The target is a ferritin/DPS domain-containing protein from Streptomycetaceae, possibly a single domain of it. The binding site is mostly helical, with exposed leucine, methionine and valine side chains alongside several acidic ones.

Target sequence: MNSPMAAESGCDLMKRLAKDLKLSIAKTQEHADQVASRIAELEAQANPDQSQISALKQALEVLRKKIEDERASLSELEDVISENC

Starting binder, a 126-residue nanobody: EVQLVESGGGVVQPGGSLRLSCAASGFTSNKGIMYWYRQAAGIERELIASIINTGIALYVDSVKGRFTISRDNSENTMYLQMNSLRAEDTGLYYCAKYTSSSGGPGYFNGLGGAVWGQGTLVTVSS

Predicted structure:
Amino acid sequence: MNSPMAAESGCDLMKRLAKDLKLSIAKTQEHADQVASRIAELEAQANPDQSQISALKQALEVLRKKIEDERASLSELEDVISENC
Amino acid sequence: EVQLVESGGGVVQPGGSLRLSCAASGFTSNKGIMYWYRQAAGIERELIASIINTGIALYVDSVKGRFTISRDNSENTMYLQMNSLRAEDTGLYYCAKYTSSSGGPGYFNGLGGAVWGQGTLVTVSS
């Protein structure tokens, strides 16, 4: 019987992926918050650099899209775990 | 109709490398999670790696550091770069993608609701 770790741990591996995904979402959210704060700082200047603000807003959109995608994947993974574990 | 097609298997010496591909077609989205499984003779399929569309990946310990999973979302294709191959890596390699659709051909133990490819054979022989 030496079941490979993967045979019993397939469920455990999916749970580890879910944990990693939750951490990635949290870290990406923290990054998004930092970018949003930088935008606010630049917008408060007397003569704001609109080119830099626009670039940061585009970066923020990318971060928020990543979070949306990762939350959808986490939801899928939780369904898979529920059905198979 | 949704399909997964594996390719890139072959015969290689221990220590060698292979790159597997899994082409997905018919899916309405290039998002979600894709999985690599392998099956040695006489053993049930085992999950070895998985990746989501943003690049987060996980590996079983036996392949970690030797295998790299990657994904090209624009081509809806997943890859498995296998380095430092060993005899125990011999087997049929399957890709899978979870779907709630009843249109897939079926599933095997360990991943209900998934679409599976037919597999590509990897033989590591000295």

Numbering runs sequentially along each chain rather than following an antibody scheme. All structures and shifts in binding described here come from computation, with no experiment to confirm them. Each trial edits the best binder so far, the incumbent, and only an improvement is carried forward.

Problem: What does Y98L do in CDR3?

Solution: The variant is predicted to bind more weakly. The tyrosine rests against target E76 and V80 and hydrogen-bonds to E83. Leucine cannot make that bond, a plausible cost, though the variant has no reliable pose to inspect.

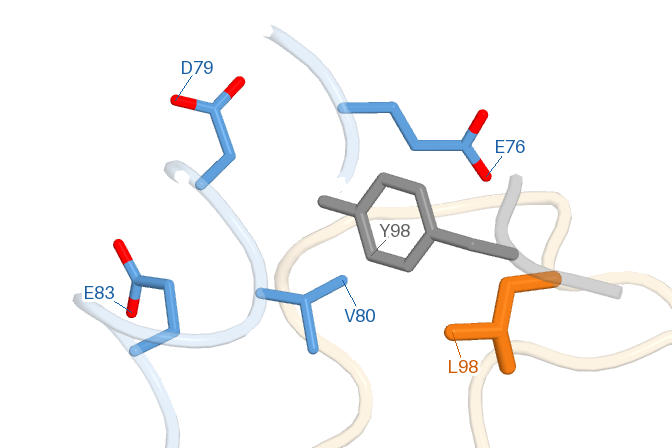
Y98L near target E76, D79, V80 and E83, with the old side chain gray, the new one orange and target residues blue. These views use one predicted model apiece and draw its polar contacts as dashes; the description keeps to bonds found in a majority of the models.

Problem: How do I52V and N53H fare together in CDR2?

Solution: The modelled interaction gets much stronger, and this becomes the incumbent. Isoleucine touches target L21, E70 and S73, whereas the smaller valine meets the hydrophobic pair L17 and L21. Asparagine only grazes target D69 and S73, while histidine lies against D69 and hydrogen-bonds to it. Binder I33 also trades target E76 for L17. Either edit could account for the gain.

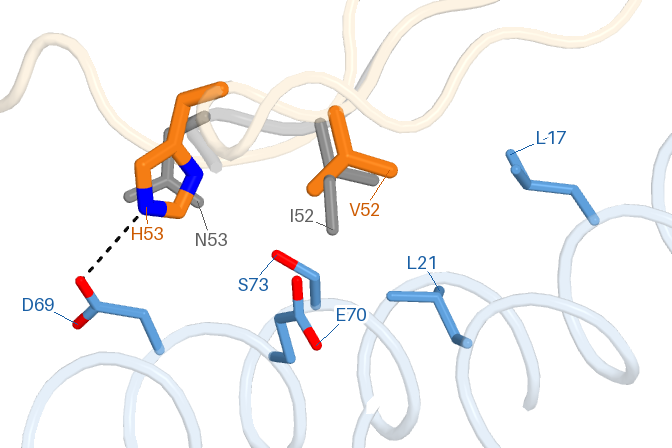
I52V and N53H with target L17, L21, D69, E70 and S73.

Problem: What happens when G32N adds a side chain in CDR1?

Solution: The edit is computed to be unfavorable. Glycine skims target S73 and E76, and asparagine adds packing and a hydrogen bond with E76. These gains do not explain the result; perhaps the loop needs glycine's backbone freedom.

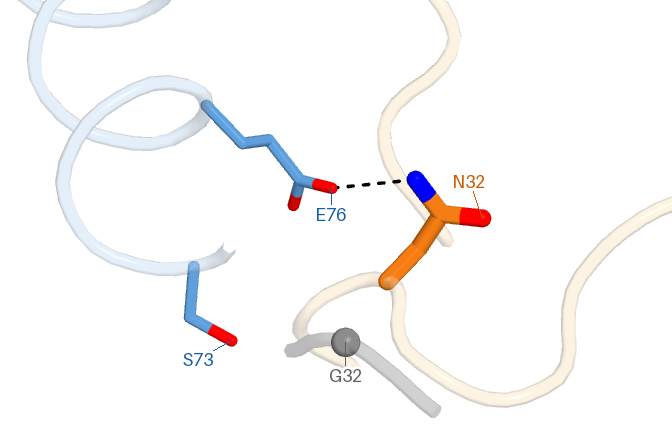
G32N beside target S73 and E76.

Problem: How does I33F affect CDR1?

Solution: Predicted binding is much weaker. Isoleucine nestles against target L17 and L77, and the phenylalanine variant cannot be placed with confidence. The ring may be too bulky for this space.

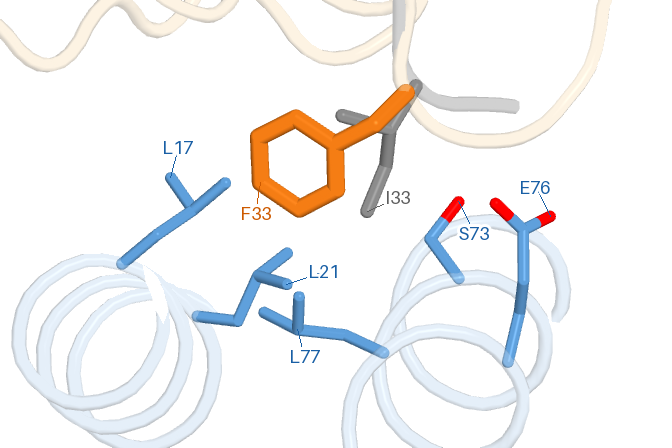
I33F laid onto the earlier pose, among target L17, L21, S73, E76 and L77.

Problem: What comes of S101N with L111Q, both in CDR3?

Solution: The modelled interaction weakens. Position 101 gains a faint touch on target E83, while 111 loses one on target N84. Binder K31 also sits near the like-charged target K65, which may contribute.

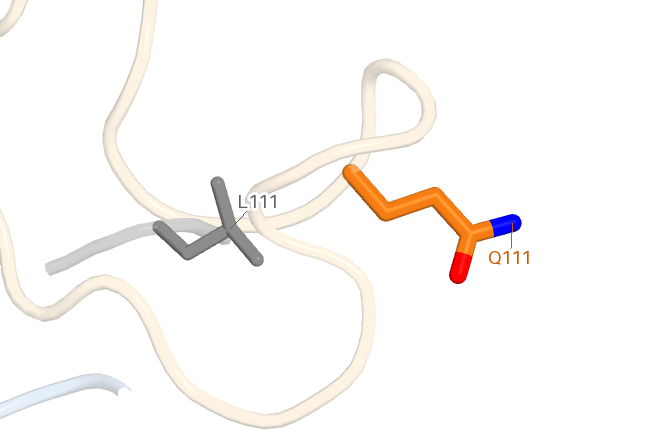
L111Q, with the old binder laid onto the new pose and no target residue close enough to draw.

Problem: What about T54V in CDR2 with S101G in CDR3?

Solution: The pair is computed to be strongly unfavorable, and its pose is uncertain. Binder T54 hydrogen-bonds to target E70, while binder S101 has no lasting contact. Valine keeps threonine's shape but lacks its hydroxyl, so that bond is a suspect, although the edits are not separated.

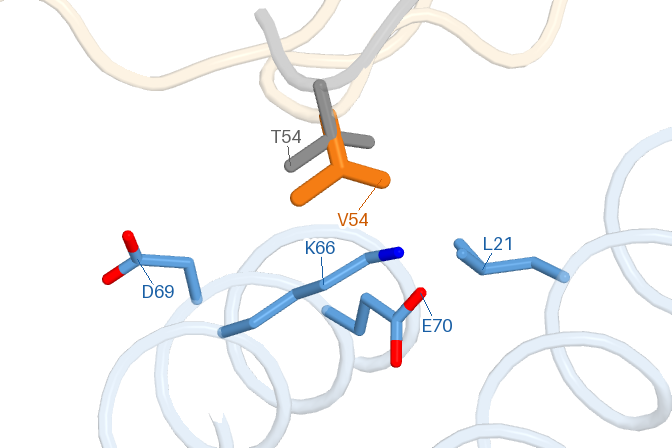
T54V near target L21, K66, D69 and E70.

Problem: What follows from H53R in CDR2 and L111G in CDR3?

Solution: This variant is predicted to bind more weakly. Arginine replaces the hydrogen bond to target D69 with a salt bridge, and glycine gives up a light contact with target N84. The binder shifts, gaining some contacts but pulling its framework L47 off target G10 and L13. A new salt bridge may not repay such rearrangement.

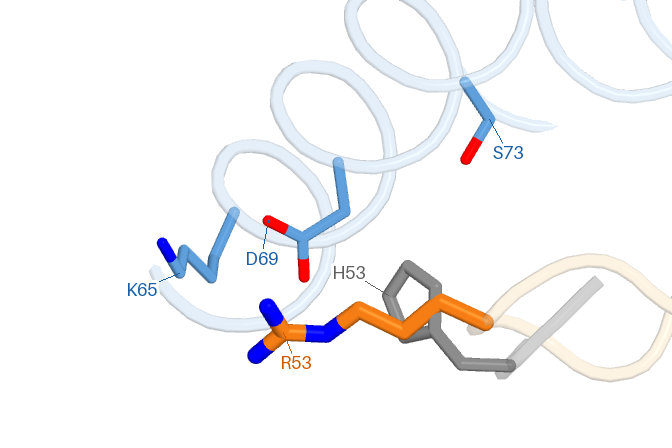
H53R with target K65, D69 and S73.

Problem: What does V52H do in CDR2?

Solution: The modelled interaction gets far weaker, leaving no dependable pose. Valine sits against target L17 and L21, a greasy surface that probably suits a larger, polar ring poorly.

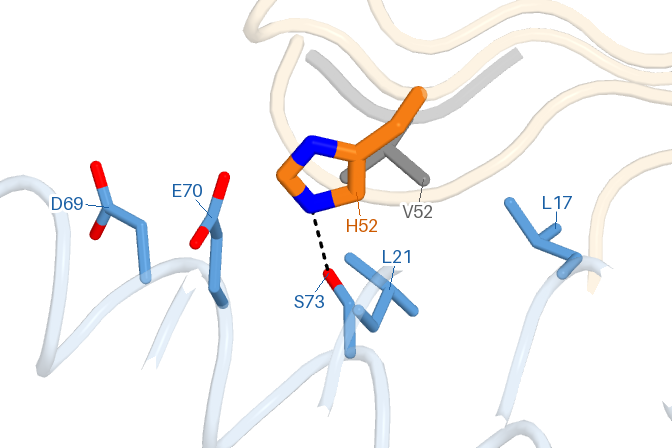
V52H among target L17, L21, D69, E70 and S73.

Problem: How does G32E play out in CDR1?

Solution: It is computed to be highly unfavorable. No trustworthy pose emerges, but glycine lies close to target S73 and E76, so glutamate could bring both crowding and charge repulsion.

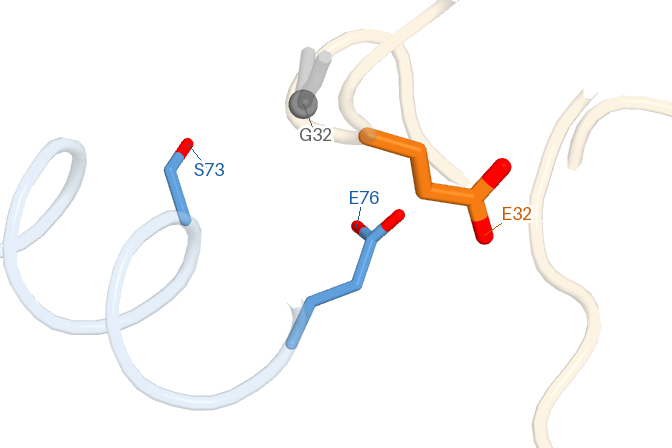
G32E next to target S73 and E76.

Problem: What is the effect of T54A with I56E in CDR2?

Solution: Predicted binding falls sharply, and the placement is unresolved. Alanine removes the hydroxyl that bonds to target E70, and glutamate puts a charge where isoleucine leans on target L21. Either could be costly.

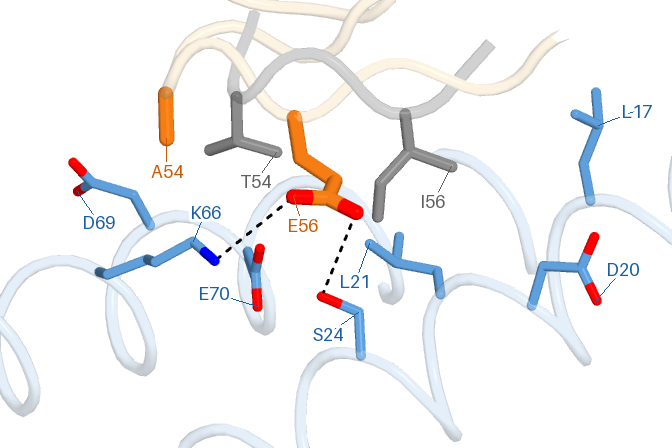
T54A and I56E with nearby target residues including D20, L21 and E70.

Problem: What happens with I33P in CDR1 plus T54V in CDR2?

Solution: The variant is predicted to bind much more weakly and has no settled pose. Proline may distort the loop that meets target L17 and L77, while valine again cannot hydrogen-bond to target E70.

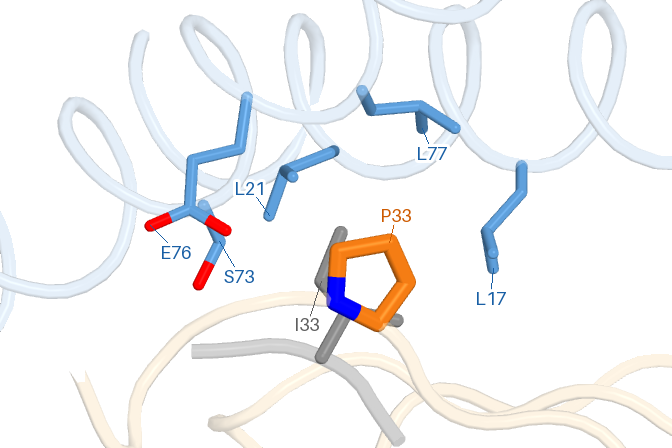
I33P near target L17, L21, S73, E76 and L77.

Problem: How do H53A in CDR2 and G103S in CDR3 fare?

Solution: The variant is predicted to bind more tightly and becomes the incumbent. Alanine gives up the hydrogen bond to target D69 and merely brushes S73. Position 103 makes no persistent contact either way. However, binder V52 gains target S73, and binder I33 swaps target L17 for packing and a backbone hydrogen bond with E76. A small residue at 53 may let its neighbors settle, though G103S could also contribute.

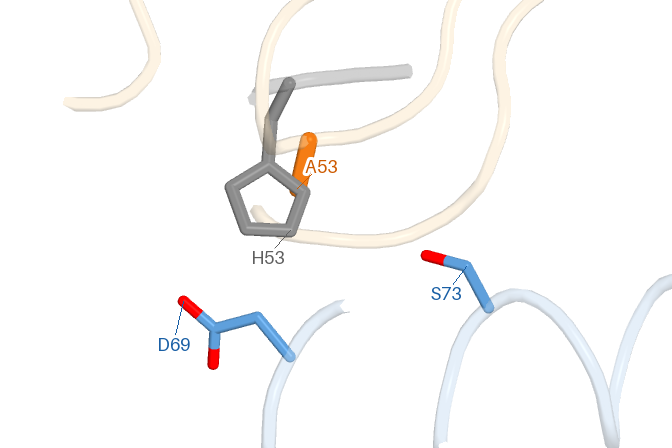
H53A beside target D69 and S73.

Problem: What does Y98N do in CDR3?

Solution: The modelled interaction becomes much weaker. In the incumbent, tyrosine spans target E76, D79, V80 and E83, hydrogen-bonding to the last. Asparagine scarcely reaches E76 and V80. The pose moves, and binder G112 loses its backbone bond to target N84. Binder F108 picks up target G10, C11 and N84, apparently too little to compensate.

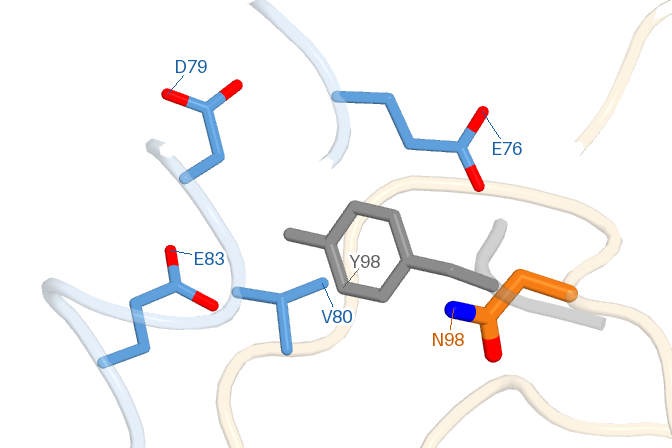
Y98N with target E76, D79, V80 and E83.

Problem: What about I33Y in CDR1 with I56N in CDR2?

Solution: Together they are computed to be very unfavorable, with no credible pose. Tyrosine may crowd the spot where isoleucine meets target S73, E76 and L77, and asparagine is probably a poorer partner for target L21.

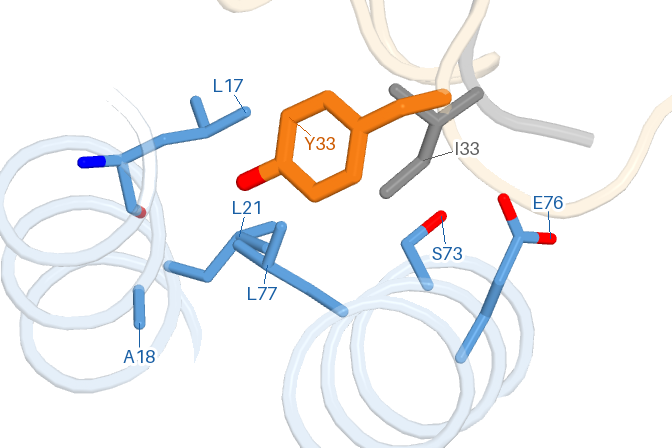
I33Y laid onto the earlier pose, with target residues including L17, S73, E76 and L77.

Problem: What do two lysines, T54K in CDR2 and Y98K in CDR3, bring?

Solution: Much weaker predicted binding, and an unreliable pose. The original residues hydrogen-bond to target E70 and E83, respectively. Positive charge looks complementary to these acids, but it seemingly cannot replace a short hydroxyl side chain and a broad ring.

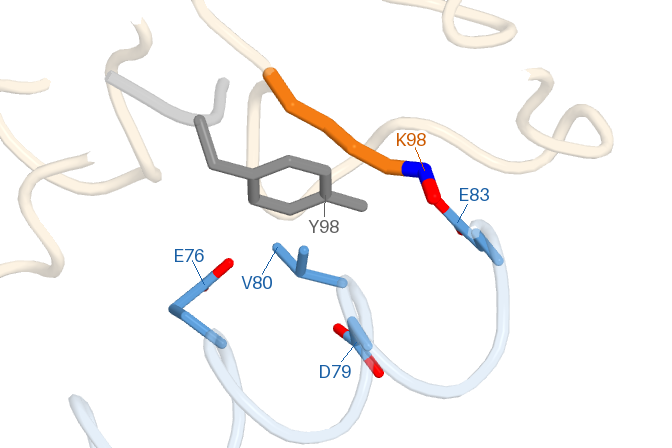
Y98K near target E76, D79, V80 and E83.

Problem: How do I33L in CDR1 and Y107T in CDR3 compare with the incumbent?

Solution: The modelled interaction is far weaker. Leucine keeps isoleucine's contacts with target S73, E76 and L77, including the backbone bond, while threonine retains only a trace of tyrosine's contact with target N84. That loss or leucine's different branching may matter, but the contacts hardly explain so large a drop.

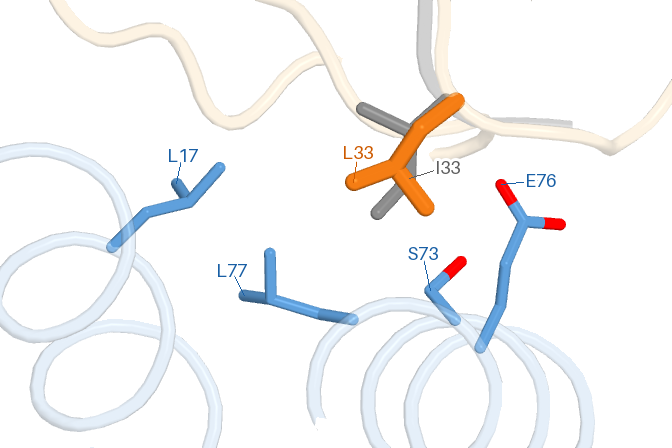
I33L among target L17, S73, E76 and L77.

Problem: What results from I33F in CDR1 with L58R in CDR2?

Solution: The variant is predicted to bind far more weakly, and its position is unclear. Binder L58 lies across target L13, R16 and L17, so arginine would face both hydrophobic residues and a like charge. I33F already fares badly alone, leaving arginine's share unknown.

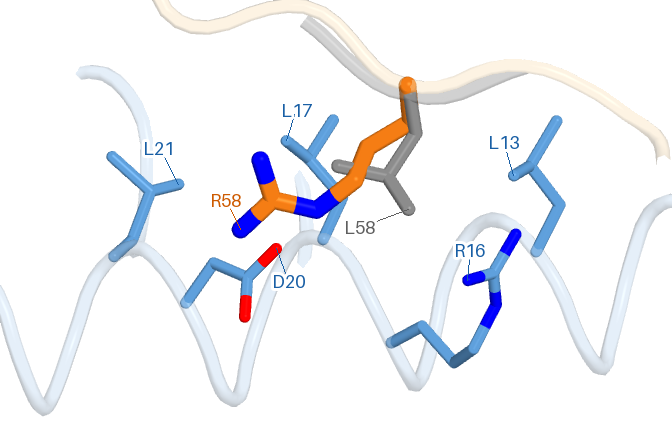
L58R laid onto the earlier pose, near target L13, R16, L17, D20 and L21.

Problem: What does N109D do in CDR3?

Solution: The edit is computed to be favorable and is kept. Asparagine only grazes target G10, whereas aspartate hydrogen-bonds to its backbone. G10 lies at the start of a helix, where exposed backbone NH groups often welcome a negative side chain, a likely reason for the gain.

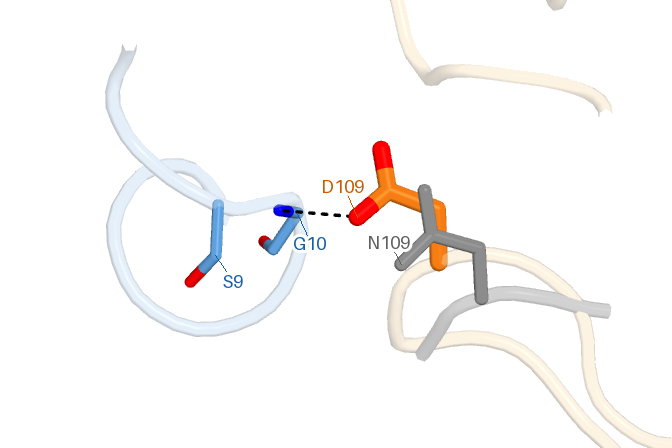
N109D beside target S9 and G10.

The best design overall carries I52V, N53A, G103S and N109D, and is predicted to bind much more tightly than the start, with a confidently modelled interface.

Final sequence: EVQLVESGGGVVQPGGSLRLSCAASGFTSNKGIMYWYRQAAGIERELIASIVATGIALYVDSVKGRFTISRDNSENTMYLQMNSLRAEDTGLYYCAKYTSSSSGPGYFDGLGGAVWGQGTLVTVSS

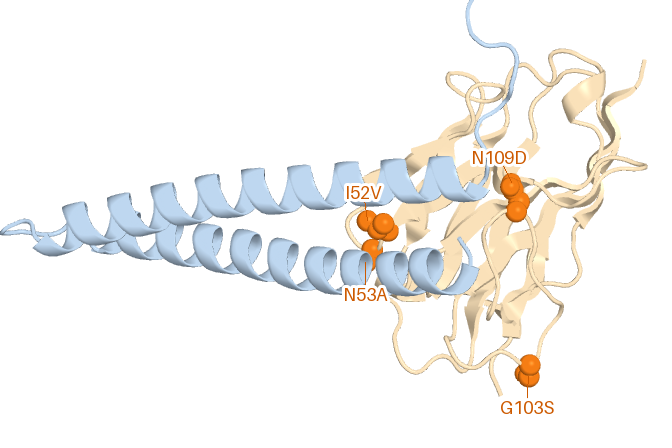
The whole final complex, with the target pale blue, the binder pale orange and side chains that differ from the start as orange spheres.

The predictions favor a binder that covers this target's hydrophobic surface with closely fitting side chains. Binder I33 meets target L77, binder V52 meets target L17 and L21, and binder L47, L58 and V60 gather around target L13. Tyrosine is preferred at binder position 98, where its ring covers target E76, D79 and V80.

Among polar contacts, they favor aspartate at binder position 109 for the backbone of target G10. The best design also keeps binder K31 paired with target D69 and binder T54 with target E70, though neither is tested alone. Glycine suits binder position 32, and alanine appears to suit 53. The changes to avoid are rings at binder positions 33 and 52, added bulk at 32, loss of the ring at 98, and positive charges added simply because the target is acidic nearby.